# Mutating a minibinder against a phospholipid transport protein, step by step

The target is the phospholipid transport system transporter-binding protein from Chitinivorax.

Target sequence: MRISLSGNLTYREAAKVLEQVTEQLTTPETVLDMQAVGDVDSSVIALLLAWMRRANERSIILRCERAPDNVLSLAALYGTESLLPLTGRHE

Starting binder sequence: MKKPYKELYDTVKEVLKVVKKSGEDKDIYEEFEKNLENSLKSPLNFIDYVVSLQENLLEVFKKLSKKDKKELKKLFKKLQKALKKVIKDYLQ

Computed backbone of the complex, before any changes:
């Protein structure tokens, strides 16, 4: 299953986006496509972690594809890059 | 409190001490000091709090004395290490 994330992933949108994507975590392999993500703040890290934990609870393999540079920069800044389901870039 | 969370908590307190001592970013200190106890209500809340603190530390760095910059840089590395341990625990 493929879920397209779009728009801003900031504190203002975080609770809504969290619930919407979490409800779609229903298939054994799920890809989050982040190509259309706009502005982000630190909320994006918390969102990714919450989705990863929920996927683990449901035995779902969760991957992210096409994360934009602003997301990757935040993950690297916080030292969390290796812990997030960001595909292929660092292997 | 579980060991990785306690290590992170203690490191946060050290960071806030440096920010308070600087006197330049009173709003940052007050916001994070005020919210610390509530952040501990869940692991995800605490992780989000620490990530936000790290983002704000970039602005604090610009205003610190040379001595305090060196101290905060050391604490920032310690904070990153402790945060990784907490995140690994959260994802189990």
């Amino acid at each position: 299953m493929r879920i397209s994330l779009s728009g801003n992933l900031t504190y203002r949108e975080a609770a809504k986006v969290l619930e919407q994507v979490t409800e779609q975590l229903t298939t054994p392999e799920t890809v989050l496509d982040m190509q259309a993500v706009g502005d982000v703040d630190s909320s994006v890290i918390a969102l990714l972690l919450a989705w990863m934990r929920r996927a683990n609870e449901r035995s779902i393999i969760l991957r992210c594809e096409r994360a934009p540079d602003n997301v990757l920069s935040l993950a690297a800044l916080y030292g969390t890059e290796s812990l997030l389901p960001l595909t292929g870039r660092h292997e | 409190m579980k060991k990785p969370y306690k290590e992170l908590y203690d490191t946060v307190k050290e960071v806030l001490k440096v920010v308070k001592k600087s006197g330049e970013d009173k709003d940052i200190y007050e916001e994070f000091e005020k919210n610390l106890e509530n952040s501990l209500k869940s692991p995800l809340n605490f992780i989000d709090y620490v990530v936000s603190l790290q983002e704000n530390l970039l602005e604090v760095f610009k205003k610190l004395s040379k001595k305090d910059k060196k101290e905060l840089k050391k604490l920032f590395k310690k904070l990153q290490k402790a945060l990784k341990k907490v995140i690994k625990d959260y994802l189990q």

Nothing below has been measured: the structures, the contacts and every effect on binding are computational predictions.

1. Does F76M, in the binder's helix 4, compromise recognition of the target? Prediction: No, recognition is essentially unaffected, so the starting design remains the template. F76 makes only slight contact with the target's L77, and M76 makes no lasting contact with the target at all. Both side chains are large and nonpolar. The likely reason for the flat result is that little contact is there to lose.

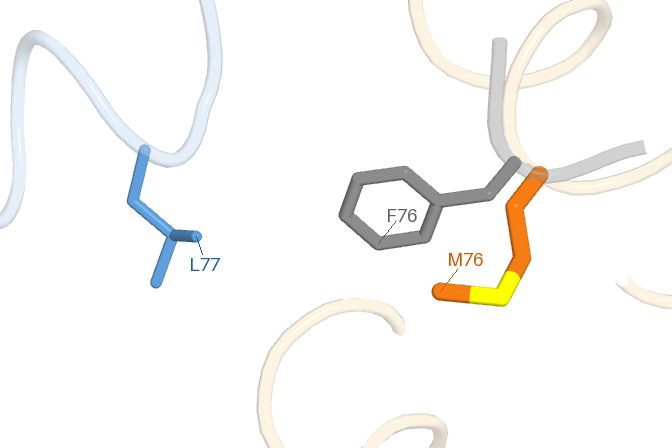
Close-up of F76M, with the old side chain in gray, the new one in orange and the target's L77 in blue. Dashes in these pictures mark polar contacts in a single prediction; the text follows the consensus of the predictions, so the two can differ.

2. How's binding affected by Y90I, near the end of the binder's helix 4? Prediction: Negatively; the variant falls plainly below the template, which stays as it is. In the template, Y90 packs against the target's L49 and R53, and its backbone hydrogen-bonds to R53. With I90, the model gives no trustworthy placement for this residue, so no replacement contacts can be read. Isoleucine is nonpolar like much of the tyrosine ring, but it lacks both the aromatic ring and the hydroxyl. Losing these may be what costs the design.

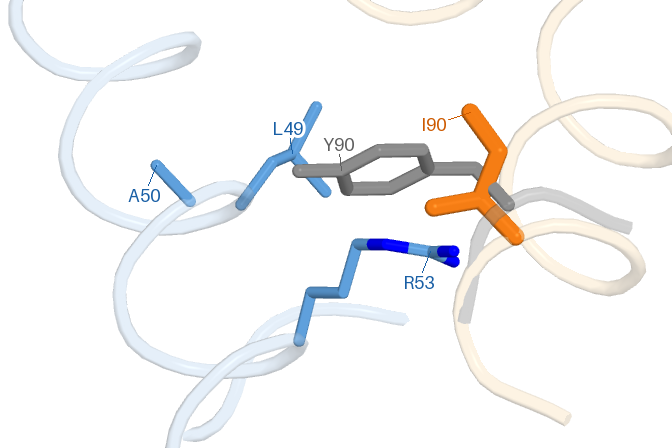
Close-up of Y90I with the target's L49, A50 and R53.

3. True or false: V51L, in the middle of the binder's helix 3, would boost the binder's affinity for the target. Prediction: True, affinity goes up by a clear margin, and V51L joins the template. V51 packs on the target's S42, I45 and Y78. L51 keeps I45 and Y78, exchanges S42 for A46, and adds a hydrogen bond from its own backbone to Y78. There are costs nearby: the binder's D48 loses its hydrogen bond and packing with the target's Y11, and I87 loses T80. A plausible reason for the gain is that leucine, one carbon larger than valine, offers more nonpolar surface to I45 and A46.

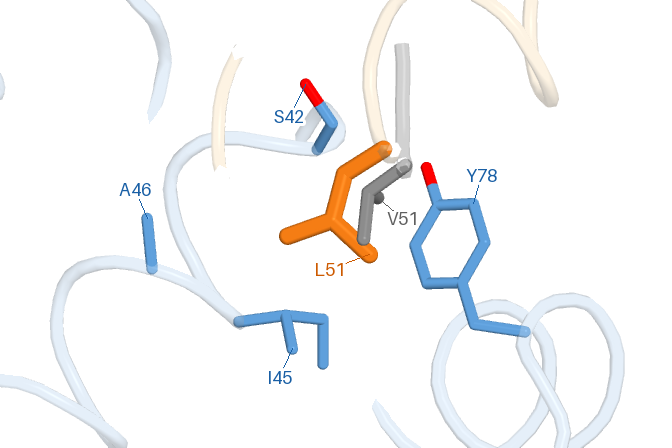
Close-up of V51L with the target's S42, I45, A46 and Y78.

4. What is the net effect on binding when the template, now carrying L51, is altered to give the Y90L variant? Prediction: A net loss in binding, and a large one; the template keeps Y90. In this template Y90 packs on the target's A50 as well as L49 and R53, with its backbone still hydrogen-bonded to R53. L90 has no reliable modelled position, so its contacts cannot be compared. Leucine, like isoleucine, is nonpolar but has no ring or hydroxyl, which again may explain the loss.

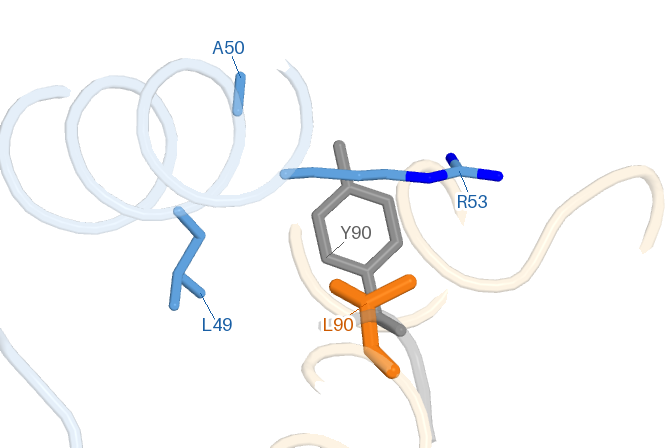
Close-up of Y90L with the target's L49, A50 and R53.

5. Does Y90W compromise recognition of the target? Prediction: Yes, recognition is compromised, plainly though not drastically, and Y90 stays in the template. This time the residue's own contacts survive: W90 packs on the target's L49, A50 and R53, and its backbone still hydrogen-bonds to R53. The recorded loss lies elsewhere, where the backbone of the binder's L51 gives up its hydrogen bond to Y78. Tryptophan is aromatic but bulkier than tyrosine, so its extra size may disturb the fit. The contacts alone don't settle the matter.

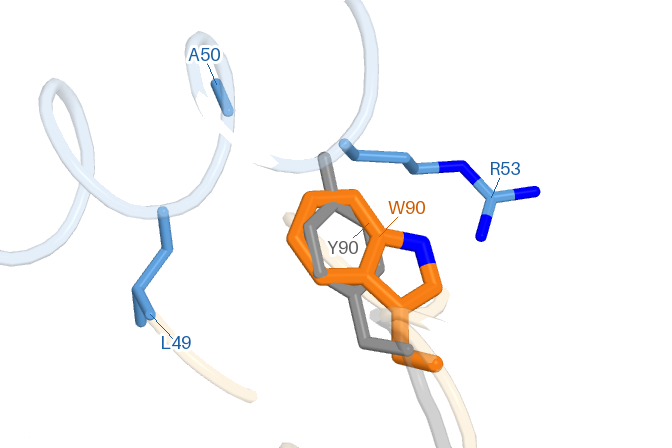
Close-up of Y90W with the target's L49, A50 and R53.

6. How's binding affected by L58M, toward the end of the binder's helix 3? Prediction: It isn't, really; the variant comes out level with the template, which is left unchanged. L58 packs on the target's L77, and M58 does the same. The binder's F76, across on helix 4, loses its own packing on L77, yet the overall prediction hardly moves. Leucine and methionine are both nonpolar and similar in size, which probably explains why one can stand in for the other here.

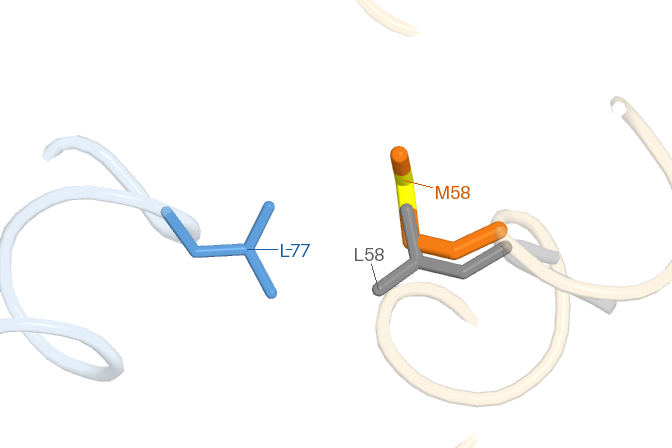
Close-up of L58M with the target's L77.

7. True or false: Q54M, one helical turn after L51 on the binder's helix 3, would boost the binder's affinity for the target. Prediction: True, affinity goes up, and by a large amount; the template now carries L51 and M54. Both Q54 and M54 pack on the target's Y78, so the list of contacts is the same before and after and cannot account for the size of the gain. One inference fits: glutamine's polar amide gains little from lying against an aromatic ring, while methionine's nonpolar chain is better suited to it.

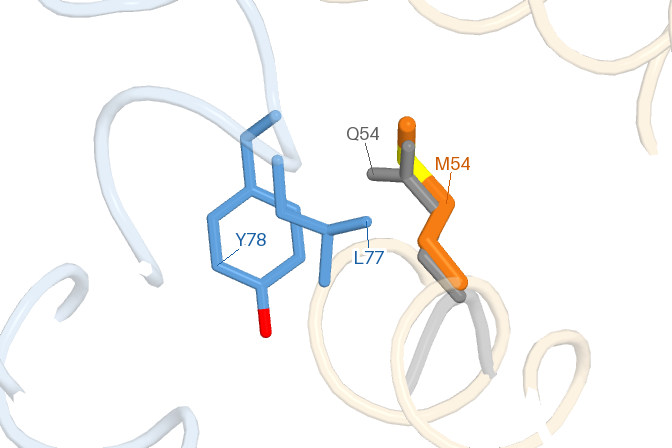
Close-up of Q54M with the target's L77 and Y78.

8. What is the net effect on binding when the template is altered to give the D48H variant, in the first half of helix 3? Prediction: A net gain in binding, of clear size, so H48 joins L51 and M54 in the template. In the current template D48 again hydrogen-bonds to the target's Y11 and packs on Y11 and A46. H48 gives up that hydrogen bond but keeps both packing contacts, extends them to S42 and S43, and hydrogen-bonds to both serines. Histidine is larger than aspartate and still polar, which probably lets it reach this serine-lined edge and pack there too.

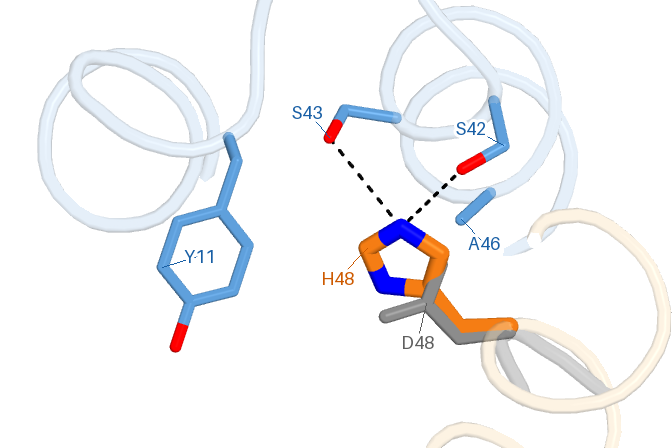
Close-up of D48H with the target's Y11, S42, S43 and A46.

9. Does Y90D compromise recognition of the target? Prediction: Yes, recognition is severely compromised, and the template is kept. D90 forms a salt bridge with the target's R53, a sensible pairing of opposite charges. In return, the packing on L49, A50 and R53 disappears, as does the backbone hydrogen bond to R53. Elsewhere the binder's L91 stops packing on L49, and H48 loses its hydrogen bond to S42. Aspartate is small and charged, so it likely cannot replace the nonpolar contact that the ring provides, and the salt bridge doesn't make up the difference.

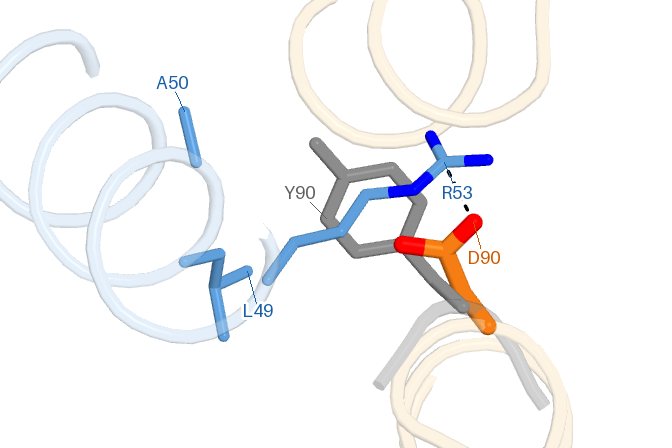
Close-up of Y90D with the target's L49, A50 and R53.

10. How's binding affected by F76L? Prediction: Negatively, by a clear margin, so F76 stays. In the present template F76 packs on the target's L77, whereas L76 makes no lasting contact with the target. Leucine is nonpolar too, but it is smaller than phenylalanine and has no ring, so it may simply not fill the same space. In step 1 methionine cost nothing at this position, but there F76 was making only slight contact to begin with, in a different template.

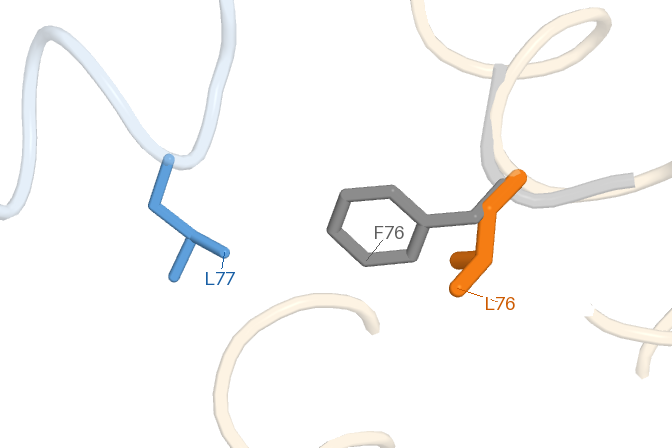
Close-up of F76L with the target's L77.

11. True or false: I87N, on the binder's helix 4, would boost the binder's affinity for the target. Prediction: False; affinity goes down, and heavily, leaving the template as it was. N87 still packs on the target's L49 and L83, just as I87 does. Around it, the binder's Q80 loses its packing on Y78 and K84 loses L83. The contact partners alone would suggest a milder result. The probable reason is polarity: asparagine sets an amide against two leucines where isoleucine offers a nonpolar surface.

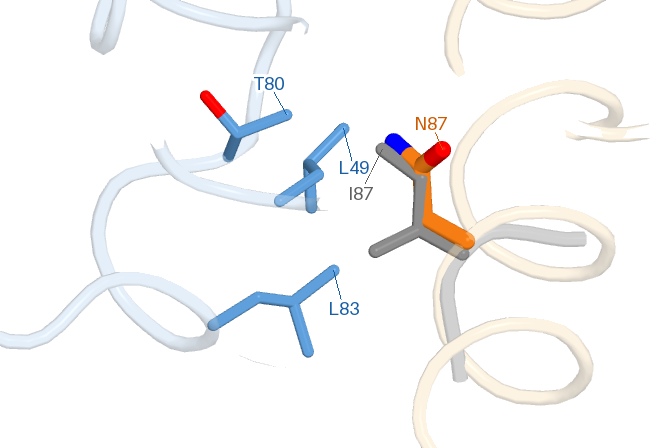
Close-up of I87N with the target's L49, T80 and L83.

12. What is the net effect on binding when the template is altered to give the L51V variant, which restores the starting residue? Prediction: A net loss in binding, and a large one; L51 is retained. V51 packs on the target's S42 and Y78 but gives up I45, A46 and the backbone hydrogen bond to Y78. The binder's E55 also loses D41, and Y90 loses A50. New packing appears from I47 to L49, Q80 to G79 and I87 to T80, without rescuing the prediction. Valine's smaller side chain is the likely cause, consistent with the gain in step 3. The loss looks larger than that gain, but M54 and H48 are now present as well.

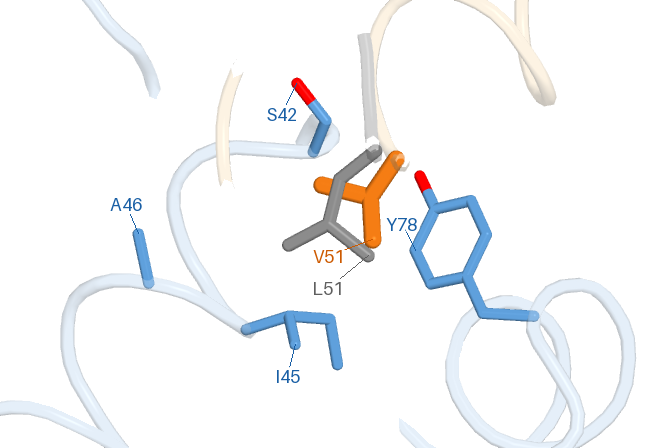
Close-up of L51V with the target's S42, I45, A46 and Y78.

13. Does Y90E compromise recognition of the target? Prediction: Yes, recognition is badly compromised, and the template doesn't change. E90 forms a salt bridge with the target's R53, but the packing on L49, A50 and R53 goes, along with the backbone hydrogen bond to R53. The binder's L91 also loses L49, while L44 gains packing on R53. Glutamate is longer than aspartate, yet it meets the same fate. The shared feature is a charged side chain where a largely nonpolar ring had been packing.

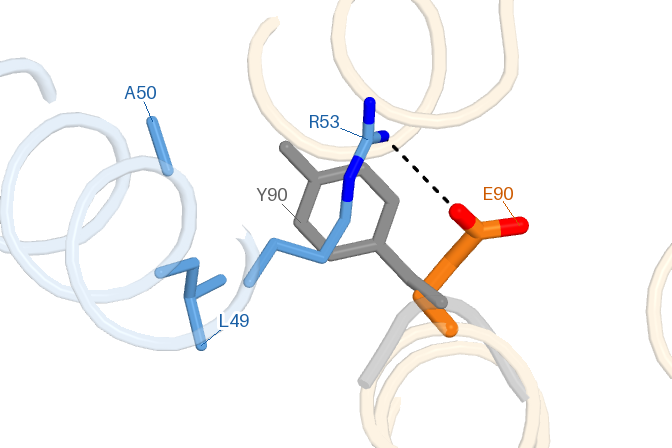
Close-up of Y90E with the target's L49, A50 and R53.

14. How's binding affected by Y90N? Prediction: Negatively, and strongly so; Y90 remains in the template. N90 keeps the backbone hydrogen bond to the target's R53 and adds a second hydrogen bond to the same residue. What it lacks is any packing on L49, A50 or R53. The binder's L91 also loses L49, and H48 loses its hydrogen bond to S43. Asparagine is small and polar, so it probably satisfies R53 while leaving the nonpolar neighbors uncovered.

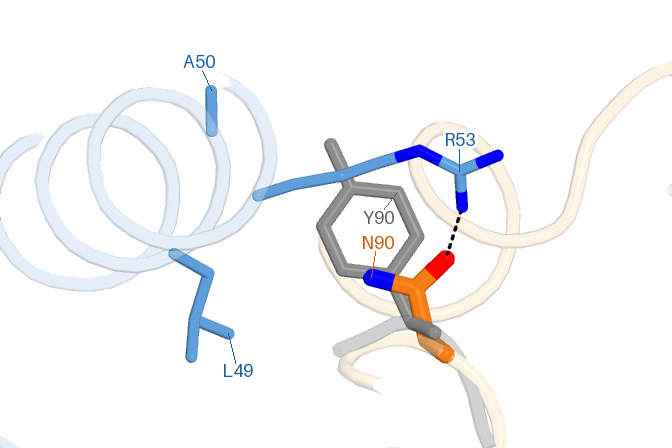
Close-up of Y90N with the target's L49, A50 and R53.

15. True or false: M54L would boost the binder's affinity for the target. Prediction: False; affinity goes down, plainly but not drastically, and M54 is kept. L54 still packs on the target's Y78. The changes are next door: the binder's L51 loses A46 and its backbone hydrogen bond to Y78, while E55 exchanges D41 for L77. Both residues are nonpolar, so polarity can't be the issue. Methionine's longer, unbranched chain may simply suit this spot better.

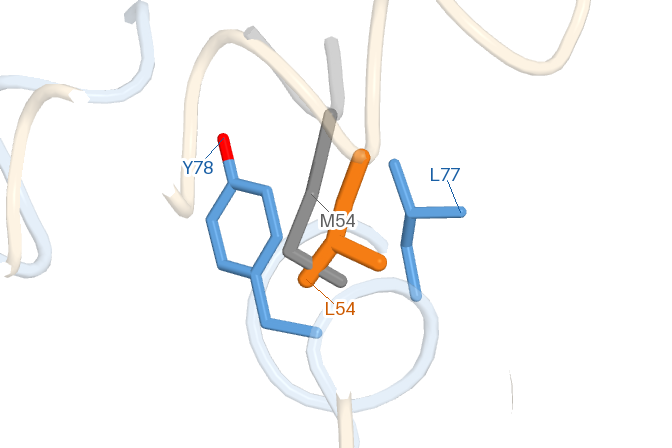
Close-up of M54L with the target's L77 and Y78.

16. What is the net effect on binding when the template is altered to give the L51N variant? Prediction: A net loss in binding, again large, so L51 stays. N51 holds on to the target's Y78 but loses I45, A46 and the backbone hydrogen bond. Elsewhere in the binder, H48 loses S43, E55 loses D41, and the backbone of Y90 loses its hydrogen bond to R53. Gains appear too: I47 packs on L49, Q80 packs on G79, and S52 hydrogen-bonds to S42. A polar amide is probably a poor match for the nonpolar I45 and A46.

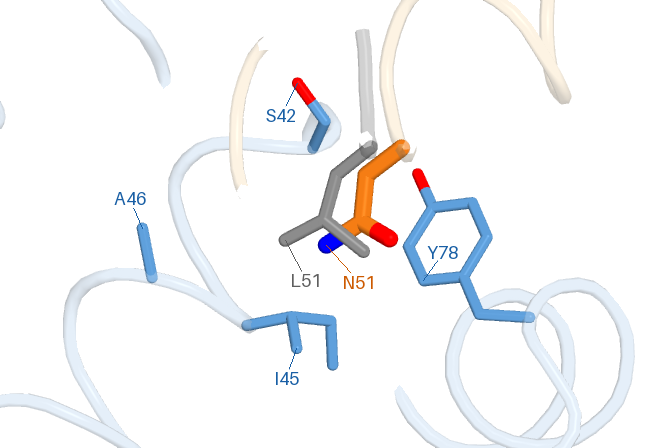
Close-up of L51N with the target's S42, I45, A46 and Y78.

17. Does L51K compromise recognition of the target? Prediction: Yes, recognition is severely compromised, and the template stands. The model finds no dependable position for K51, so there are no new contacts to weigh against the old packing on the target's I45, A46 and Y78. Lysine carries a positive charge, which is likely unwelcome where leucine had been facing nonpolar side chains.

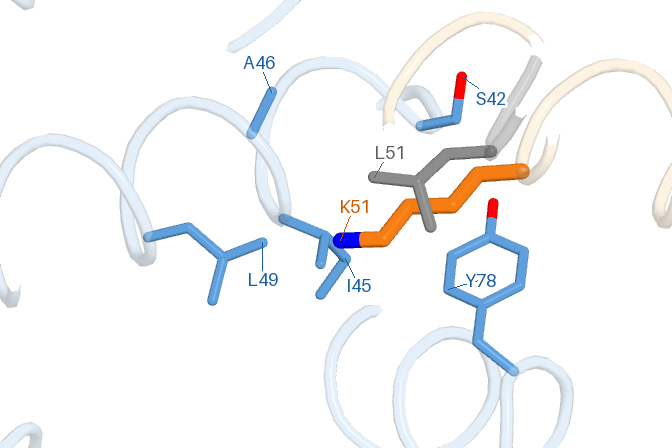
Close-up of L51K with the target's S42, I45, A46, L49 and Y78.

The best design overall is therefore the template from step 8, which carries V51L + Q54M + D48H and is predicted to bind far better than the starting design.

Final binder sequence: MKKPYKELYDTVKEVLKVVKKSGEDKDIYEEFEKNLENSLKSPLNFIHYVLSLMENLLEVFKKLSKKDKKELKKLFKKLQKALKKVIKDYLQ

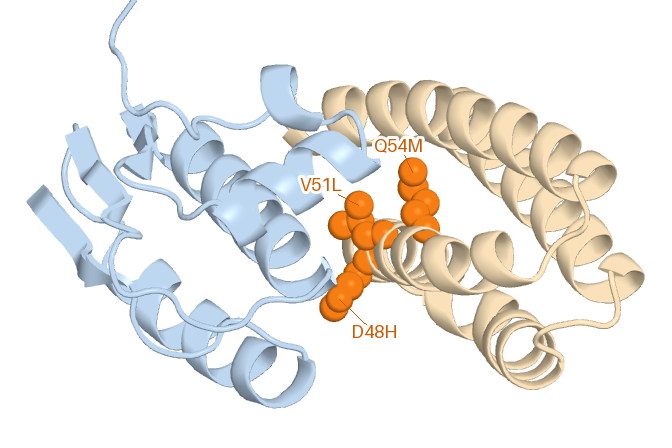
The whole final complex, with the target in pale blue, the binder in pale orange, and the side chains that differ from the start shown as orange spheres.

What does this target want from a binder? The predictions favor a mostly nonpolar surface on two helices, with polar groups at its edges. On helix 3, position 51 faces the target's I45, A46 and Y78 and does best with leucine; valine, asparagine and lysine all fare worse. Position 54, against Y78, favors methionine over both glutamine and leucine. Position 48 sits beside Y11, S42 and S43, where histidine, polar and able to pack, is preferred to aspartate. Position 58 needs a nonpolar side chain against L77, and leucine and methionine serve about equally.

On helix 4, position 90 is the most demanding. Tyrosine packs on L49, A50 and R53, and none of the six replacements matches it. Pairing with R53 through a charge or an amide is not enough if the packing is lost, and even tryptophan, which keeps the contacts, falls short. Position 87 favors isoleucine over asparagine against L49 and L83. Position 76 favors phenylalanine over leucine near L77, while methionine looked equivalent in the starting design only.

The main things to avoid are polar or charged side chains at positions 51 and 90, and asparagine at 87. Other contacts, such as those of the binder's L44, Q80, K84 and L91, were never tested by mutation, so their importance remains open.